Biochemist: The target is a DUF2383 domain-containing protein from Nevskiaceae, possibly just one domain of it, with this sequence: MSTPDTISLLNRLIVAEKNGESALRAAAEEAHHDDLRDALMEYSRFFAASARELQDAVRALGGTPAALGTFGNTLHRTWMHLKAAALGRDERVILDEVESDESTAEALLADAVTWDTPPHIQALLKRQYEGARQRHQAVRRWRQQLDRAA

The starting design is an 85-residue minibinder: MAELFKEALRMEVLQADPEQRAGLRAYVEKKQREVRAHVEENGLSEGARLALELLAAALEVADNGPQEDALERVRDYAERIFALQ

Co-folded model of the target and the binder:
């Protein structure tokens, strides 16, 4: 697999992770319970840290890393606030949107680990994939808690 | 926040190649399905109605380009959503 192809893959992941960071921060701003807000901020910081790791990897390969999300990042972030406001600022609505973001990141990482990338990048992608799986499961547990409380 | 959503949508369409335009369309359709699913579970509220109207206008923009009347409808619906109590 060529170095340009590896850089392109990593940059697509960086964009998705920066989008996730922004969306989760917006979700935390809409949360009503302190423990949920704190969890969402933690997940946002995880996305931010993951994006930085991939940015460093792109630089090490001689590429130019994606720095921010796309215009889709801004659109997606503002949609989180709109959806919350429209649907009654219900934390279940917030968590459904967050789960969608975690699922997207997990799916992209699941695909990325199948690529023939250099060994140190492969190890990084596998670690990030496992983290995304764990956060997705954590979000599902938060969502289920709200259903029982209803 | 309404103006920001409108301008983000405008910029996405202005700089989109056909693949990016199709991606934007798919994004909006996914959000429509999500709001409709919420309505099926919870009933139609004024907020959900406004969200569906907003997304329909956004889909017009994705399909037809940055038509000013459609973009202003997006902004207006967003303002009305944020005005809900």
């Amino acid at each position: 697999m060529s170095t340009p192809d590896t850089i392109s893959l990593l940059n697509r992941l960086i964009v998705a992770e920066k989008n996730g960071e922004s969306a989760l921060r917006a979700a935390a701003e809409e949360a009503h319970h302190d423990d949920l807000r704190d969890a969402l901020m933690e997940y946002s910081r995880f996305f931010a840290a993951s994006a930085r790791e991939l940015q460093d990897a792109v630089r090490a390969l001689g590429g130019t890393p994606a720095a921010l999300g796309t215009f889709g990042n801004t659109l997606h972030r503002t949609w989180m606030h709109l959806k919350a406001a429209a649907l009654g600022r219900d934390e279940r609505v917030i968590l459904d949107e967050v789960e969608s973001d975690e699922s997207t990141a997990e799916a992209l990482l699941a695909d990325a680990v199948t690529w023939d990338t250099p060994p140190h990048i492969q190890a990084l992608l596998k670690r990030q994939y496992e983290g995304a799986r764990q956060r997705h499961q954590a979000v599902r547990r938060w969502r289920q808690q709200l259903d029982r409380a209803a | 926040m309404a103006e920001l959503f409108k301008e983000a949508l405008r910029m996405e369409v202005l700089q989109a190649d056909p693949e990016q335009r199709a991606g934007l369309r798919a994004y909006v359709e996914k959000k429509q399905r999500e709001v409709r699913a919420h309505v099926e579970e919870n009933g139609l509220s004024e907020g959900a109605r406004l969200a569906l109207e907003l997304l329909a206008a956004a889909l017009e923009v994705a399909d037809n380009g940055p038509q000013e009347d459609a973009l202003e409808r997006v902004r207006d619906y967003a303002e009305r959503i944020f005005a809900l109590q």

Where do they meet?

Structural biologist: Mainly along a helical stretch of the target from F71 to L87, rich in nonpolar side chains such as L75, W79 and L82. A neighboring target helix adds the polar E97, S100 and T104. All four binder helices contribute. The structures and binding effects here are computed predictions rather than laboratory measurements.

Biochemist: In the binder's first helix, E12 lies against target F71 and hydrogen-bonds to the backbone of target G72. What does E12→F do?

Structural biologist: The variant ranks better and becomes the current lead. F12 gives up the hydrogen bond but contacts target F71, G72 and L75, while binder A8 also reaches F71. An aromatic ring probably suits this nonpolar patch better than a carboxylate.

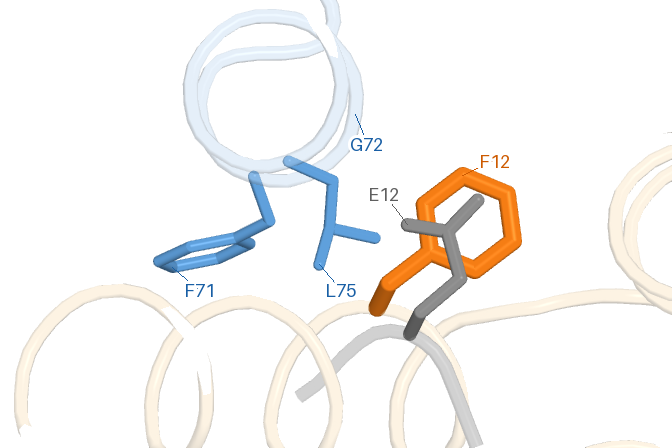
E12→F beside target F71, G72 and L75, with the old side chain gray, the new one orange and target residues blue. Throughout, dashed lines are the polar contacts of just the one model drawn; the text follows the consensus of the predictions, so the two can differ.

Biochemist: Binder L55, in helix 3, rests on target W79. How does L55→Y compare?

Structural biologist: Predicted binding is reduced. Tyrosine still meets W79, but binder A8 and M11 lose target F71, and F12 loses target G72. Although other contacts appear, the larger ring may shift the binder and loosen helix 1.

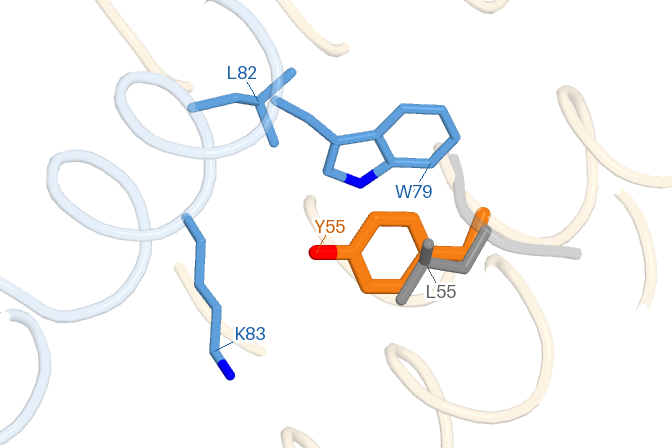
L55→Y with target W79, L82 and K83.

Biochemist: The binder's terminal Q85 touches and hydrogen-bonds to target R89. What about Q85→A?

Structural biologist: Predicted binding is essentially unchanged, so the current lead stays. Alanine only grazes R89, suggesting that this peripheral hydrogen bond is worth little.

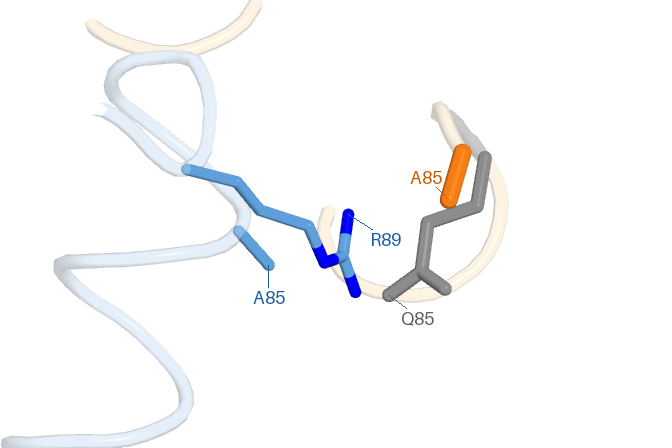
Q85→A near target A85 and R89.

Biochemist: Take Q20→E with V35→I, both in helix 2. Binder Q20 has no consistent partner on the target, while V35 touches target W79.

Structural biologist: This variant ranks better, and both mutations enter the current lead. I35 keeps W79 and adds target K83, whereas E20 still makes no lasting contact. Isoleucine's extra carbon plausibly improves the fit, but neither mutation is tested alone.

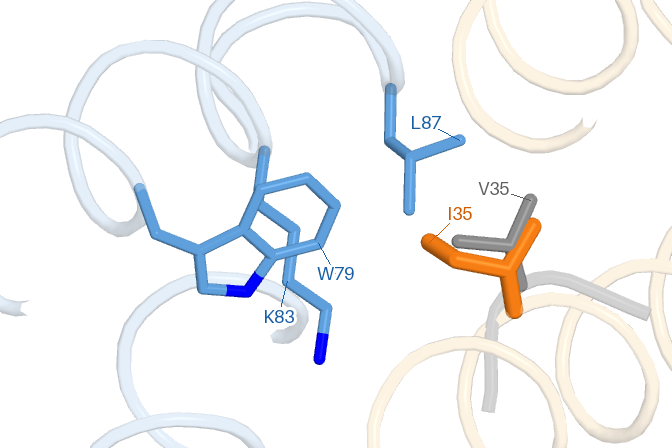
V35→I with target W79, K83 and L87.

Biochemist: Binder L54 in helix 3 sits against target L82. What happens with L54→Q?

Structural biologist: Predicted binding is greatly reduced. Glutamine still reaches L82, but binder F5 no longer does. A polar amide probably disrupts the nonpolar cluster around that target leucine, where it would shed water without finding good hydrogen-bond partners.

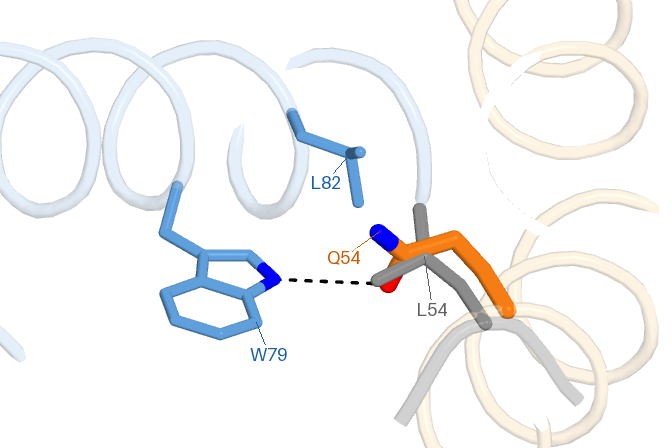
L54→Q beside target W79 and L82.

Biochemist: In helix 4, binder I81 contacts target L82, A85 and A86. And I81→F?

Structural biologist: It ranks far worse. The complex cannot be modelled reliably, so there are no new contacts to interpret. One possibility is that a rigid ring cannot fit the space isoleucine occupies.

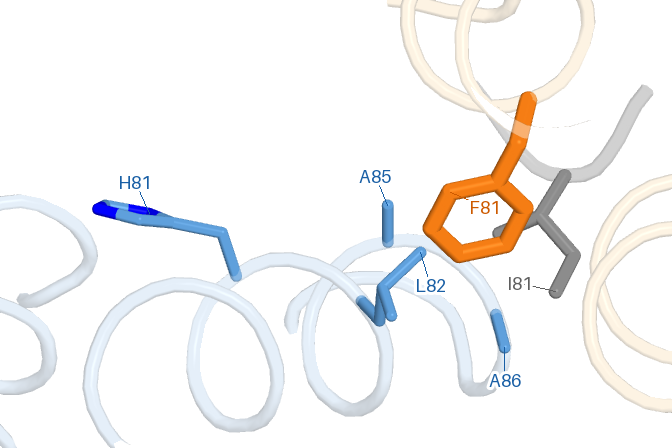
I81→F with target H81, L82, A85 and A86.

Biochemist: Binder K30 in helix 2 hydrogen-bonds to target S100 and T104. How does K30→Y fare?

Structural biologist: Worse than the current lead. Tyrosine merely brushes S100, both hydrogen bonds disappear, and binder E34 loses its own bond to S100. A flexible lysine seems better able to reach these hydroxyl groups.

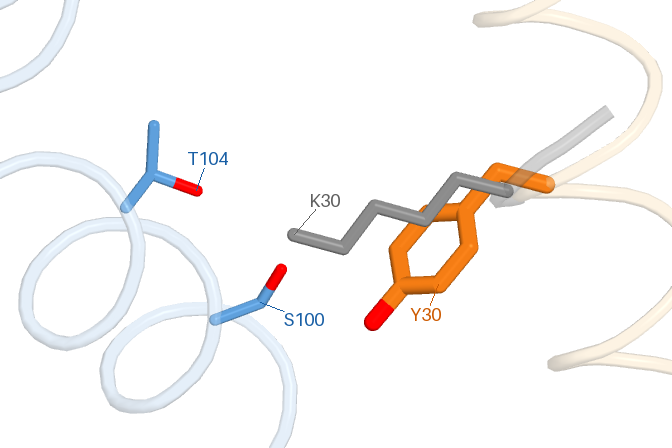
K30→Y near target S100 and T104.

Biochemist: Consider Y27→T with A48→W. Binder Y27 in helix 2 leans on target H76, and A48 in helix 3 lightly touches target A86 and L87.

Structural biologist: Together they greatly reduce predicted binding. T27 has no stable contact. W48 meets target L87, but binder H38 loses that residue, and binder E34 and I35 both lose target K83. Tryptophan may push helix 2 aside, though removing the tyrosine could matter as much.

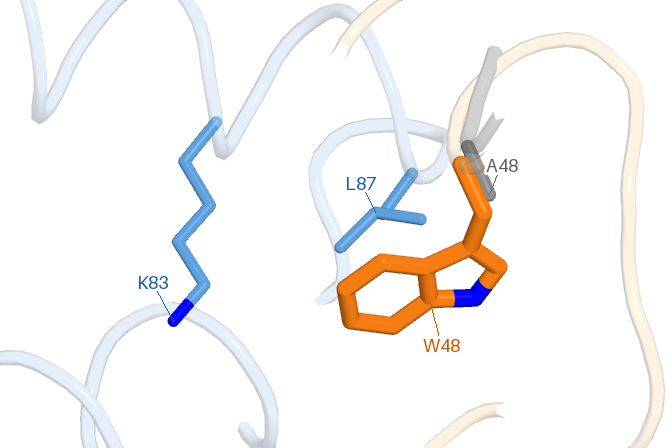
A48→W with target K83 and L87.

Biochemist: What of I35→R with L84→F? Binder I35 lies against target W79 and K83, and L84, near the binder's end, skims target A85 and A86.

Structural biologist: The pair ranks far worse, with no trustworthy placement of the binder. Arginine would bring positive charge into a nonpolar contact next to target K83, a plausible penalty, but its effect cannot be separated from the phenylalanine's.

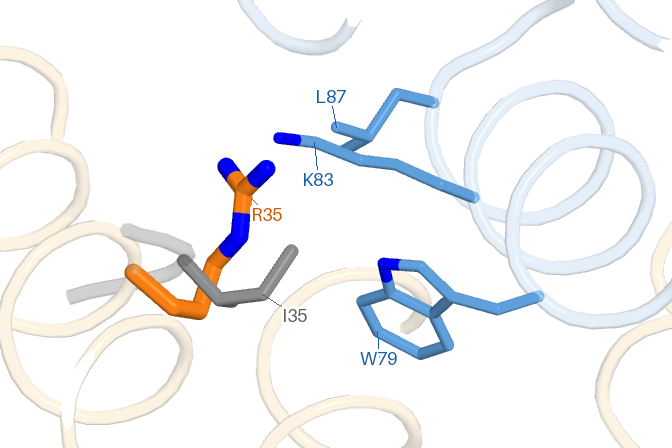
I35→R beside target W79, K83 and L87.

Biochemist: Another variant combines G47→V and F82→W. Binder G47 in helix 3 just reaches target A86, while F82 in helix 4 covers target H81, L82 and A85.

Structural biologist: Predicted binding is sharply reduced, and the arrangement of the complex is uncertain. Both mutations add bulk near the same end of the target helix, so crowding by either or both is possible.

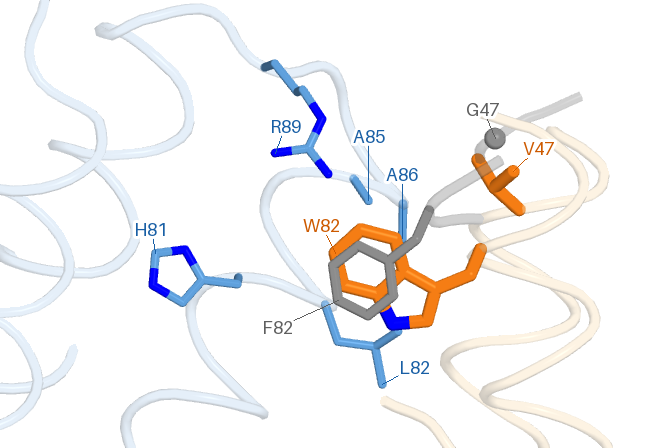
F82→W and G47→V with target H81, L82, A85, A86 and R89.

Biochemist: Binder N64 in helix 3 makes no regular contact with the target. What does N64→E change?

Structural biologist: It ranks about the same and is not kept. Glutamate also stays clear of the target, which probably explains why the added charge matters so little.

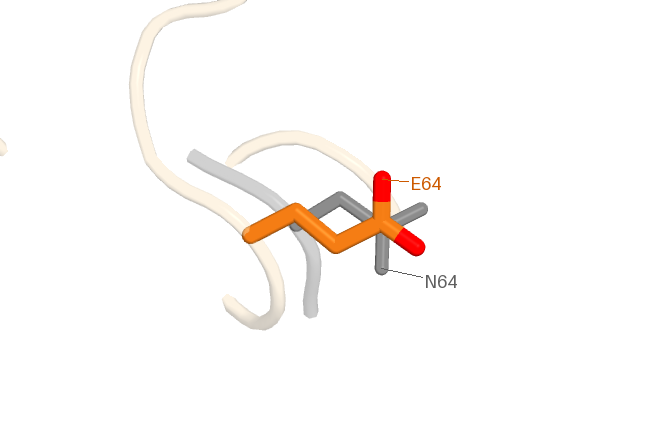
N64→E, with no target residue close enough to be drawn.

Biochemist: Binder A8 in helix 1 sits against target F71, T74 and L75. What is predicted for A8→I?

Structural biologist: Reduced binding. Isoleucine touches the same residues, but binder L9 and F12 lose target L75, and binder E34 loses its hydrogen bond to target S100. The branched side chain may act as a spacer, holding its neighbors off the surface.

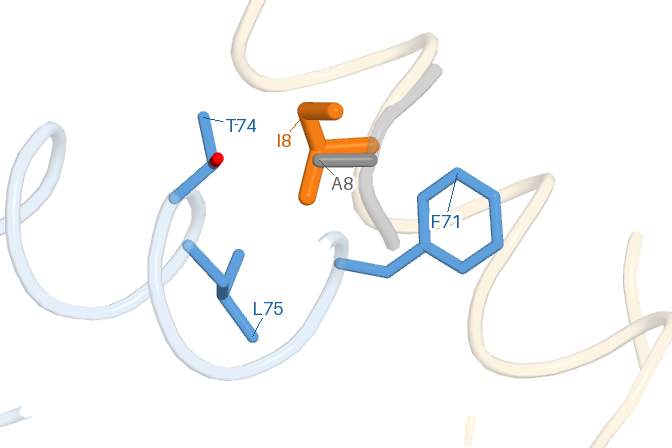
A8→I with target F71, T74 and L75.

Biochemist: And A8→R, replacing that same alanine against target F71, T74 and L75?

Structural biologist: That also ranks worse. Arginine hydrogen-bonds to target T78 and the T74 backbone, and binder E20 gains contacts, but R8 gives up F71 and sits near the positive target R77. Binder L4 loses target T74, and the bond from binder E34 to target S100 goes again. Both replacements suggest that this position prefers a small side chain.

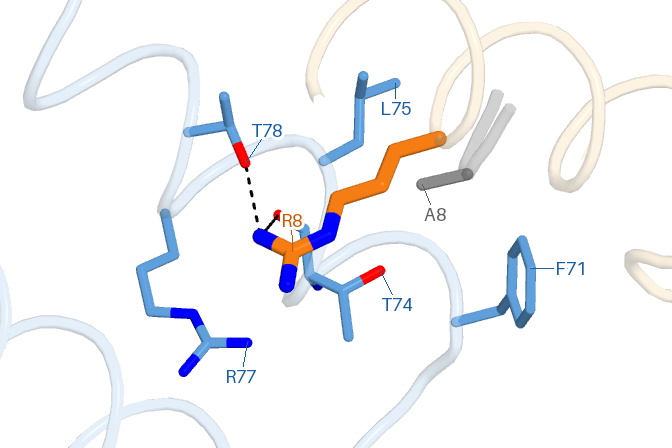
A8→R with target F71, T74, L75, R77 and T78.

Biochemist: How about K31→A with A78→Y? Binder K31 in helix 2 lies along target W79 and forms a salt bridge with target E97. Binder A78 in helix 4 grazes target L82.

Structural biologist: Predicted binding is reduced. A31 keeps W79 but cannot form the salt bridge, although binder Y27 picks up W79 and E97. Y78 contacts target T78 and L82 and hydrogen-bonds to the T78 backbone, while binder L4, F5 and L9 lose target T74, L82 and L75, respectively. The missing charge, a displaced helix 1, or both could be responsible.

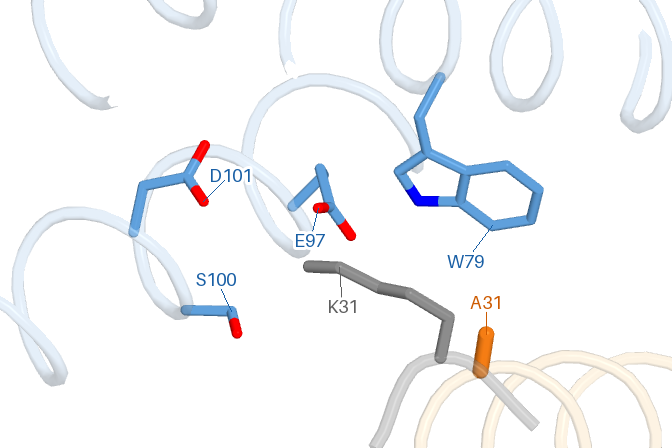
K31→A near target W79, E97, S100 and D101.

Biochemist: Binder A51 in helix 3 makes only glancing contact with target A86. What does A51→L do?

Structural biologist: Predicted binding is improved, making this the current lead. Leucine reaches target W79, L82, K83, A86 and L87, apparently filling a hollow that alanine leaves open. Elsewhere, binder L4 gains target T78 and binder K31 hydrogen-bonds to target S100. The gain comes despite binder E34 losing its salt bridge with target K83.

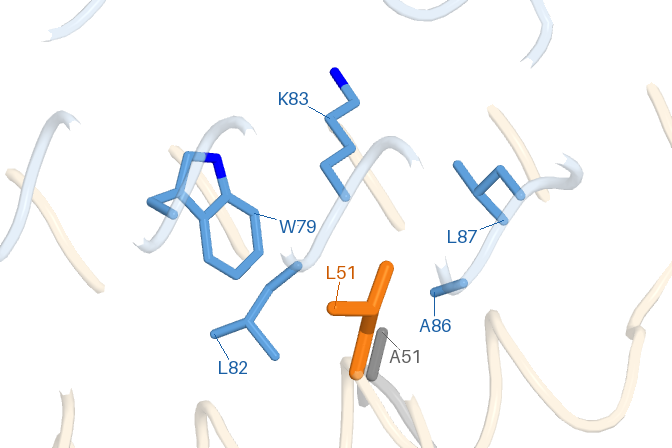
A51→L with target W79, L82, K83, A86 and L87.

Biochemist: Now L4→E with A78→V. Binder L4 in helix 1 touches target T74 and T78, and binder A78 still only brushes target L82.

Structural biologist: The variant ranks about level, so neither mutation is carried forward. E4 keeps T74 and forms a salt bridge with target R77, and V78 settles against L82. However, target T78 loses its contacts with binder positions 1 and 4, and binder L54 loses L82. Gains and losses may cancel.

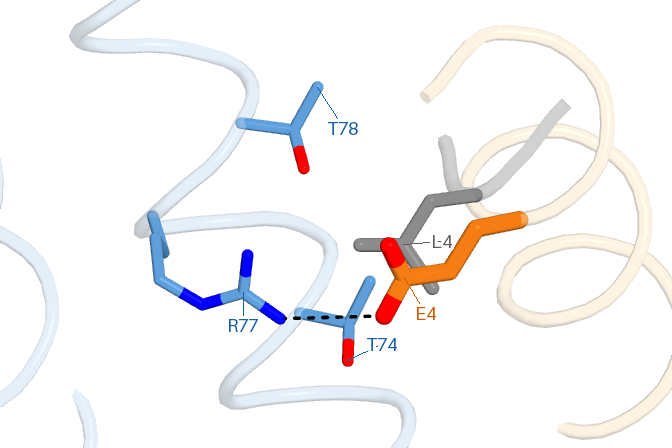
L4→E beside target T74, R77 and T78.

Biochemist: Binder L24 in helix 2 has a faint contact with target L75. What follows from L24→G?

Structural biologist: Predicted binding is practically unchanged, and the current lead stands. Glycine loses the contact, but binder Y27 moves against L75, perhaps compensating. Binder K31 also loses its hydrogen bond to target S100 at no evident cost.

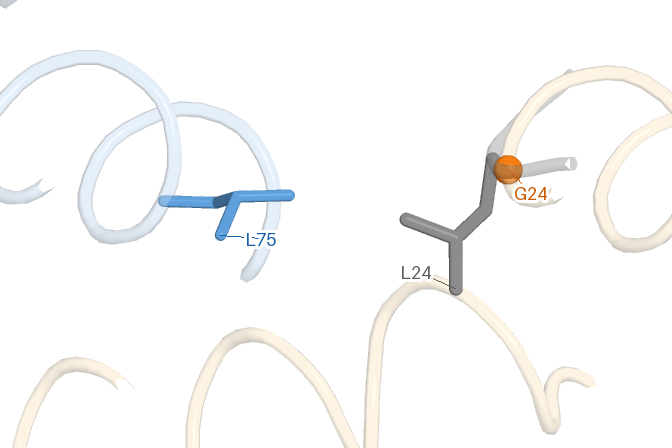
L24→G near target L75.

Biochemist: What about L51→E with F82→S? Binder L51 contacts target W79, L82, K83, A86 and L87, and binder F82 covers target H81, L82 and A85.

Structural biologist: This ranks far worse. Both new side chains make only marginal contact, and despite some gains elsewhere, binder I35 loses target W79 and binder L54 loses target L82. Replacing two hydrophobic residues with polar ones probably undoes the packing around L82, though their shares of the loss are unknown.

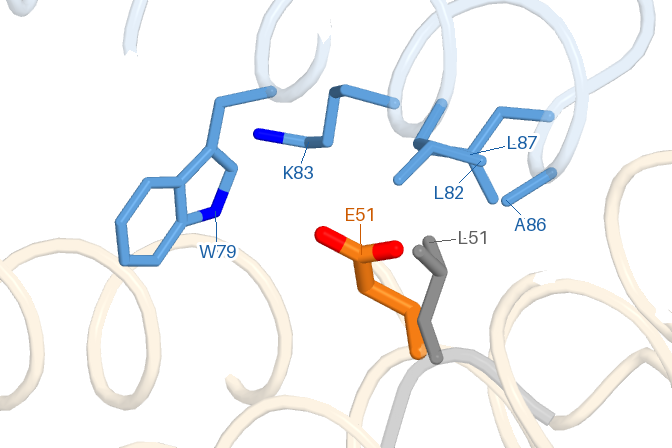
L51→E with target W79, L82, K83, A86 and L87.

Biochemist: Which design is best overall?

Structural biologist: The one carrying E12→F, Q20→E, V35→I and A51→L. It ranks far better than the start, and its interface is predicted with confidence. Its sequence is: MAELFKEALRMFVLQADPEERAGLRAYVEKKQREIRAHVEENGLSEGARLLLELLAAALEVADNGPQEDALERVRDYAERIFALQ

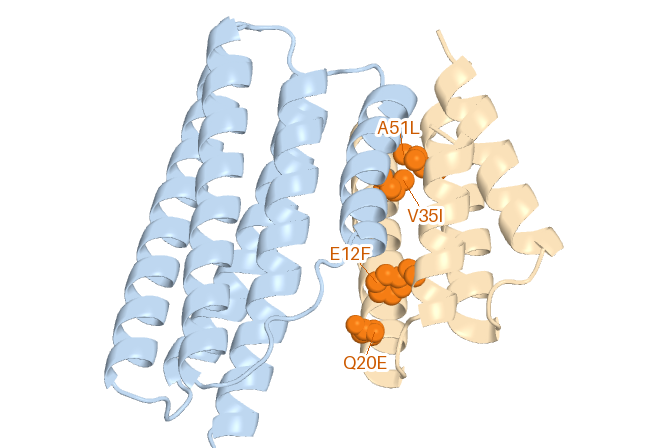
The final complex, with the target pale blue, the binder pale orange and side chains that differ from the start shown as orange spheres.

Biochemist: So what does this target want from a binder?

Structural biologist: The predictions favor a closely fitted nonpolar face along the target helix. Binder position 12 does well with an aromatic ring against target F71 and L75, and position 8 with a small alanine. Around target W79 and L82, they favor leucines at binder positions 51, 54 and 55 and isoleucine at 81. Binder I35 and F82 also belong to this face, although the evidence comes from paired mutations, and F5 contacts it without being tested.

At the polar edge, they favor lysine at binder position 30 for target S100 and T104, and perhaps at 31 for target E97. Binder positions 24, 64 and 85 tolerate the changes tried.

The things to avoid are polar or charged groups in the central cluster and extra bulk where the fit already seems close, as at binder positions 8, 55 and 81. Added size is favored where there appears to be room, as at 51, and new hydrogen bonds or salt bridges do not by themselves improve predicted binding.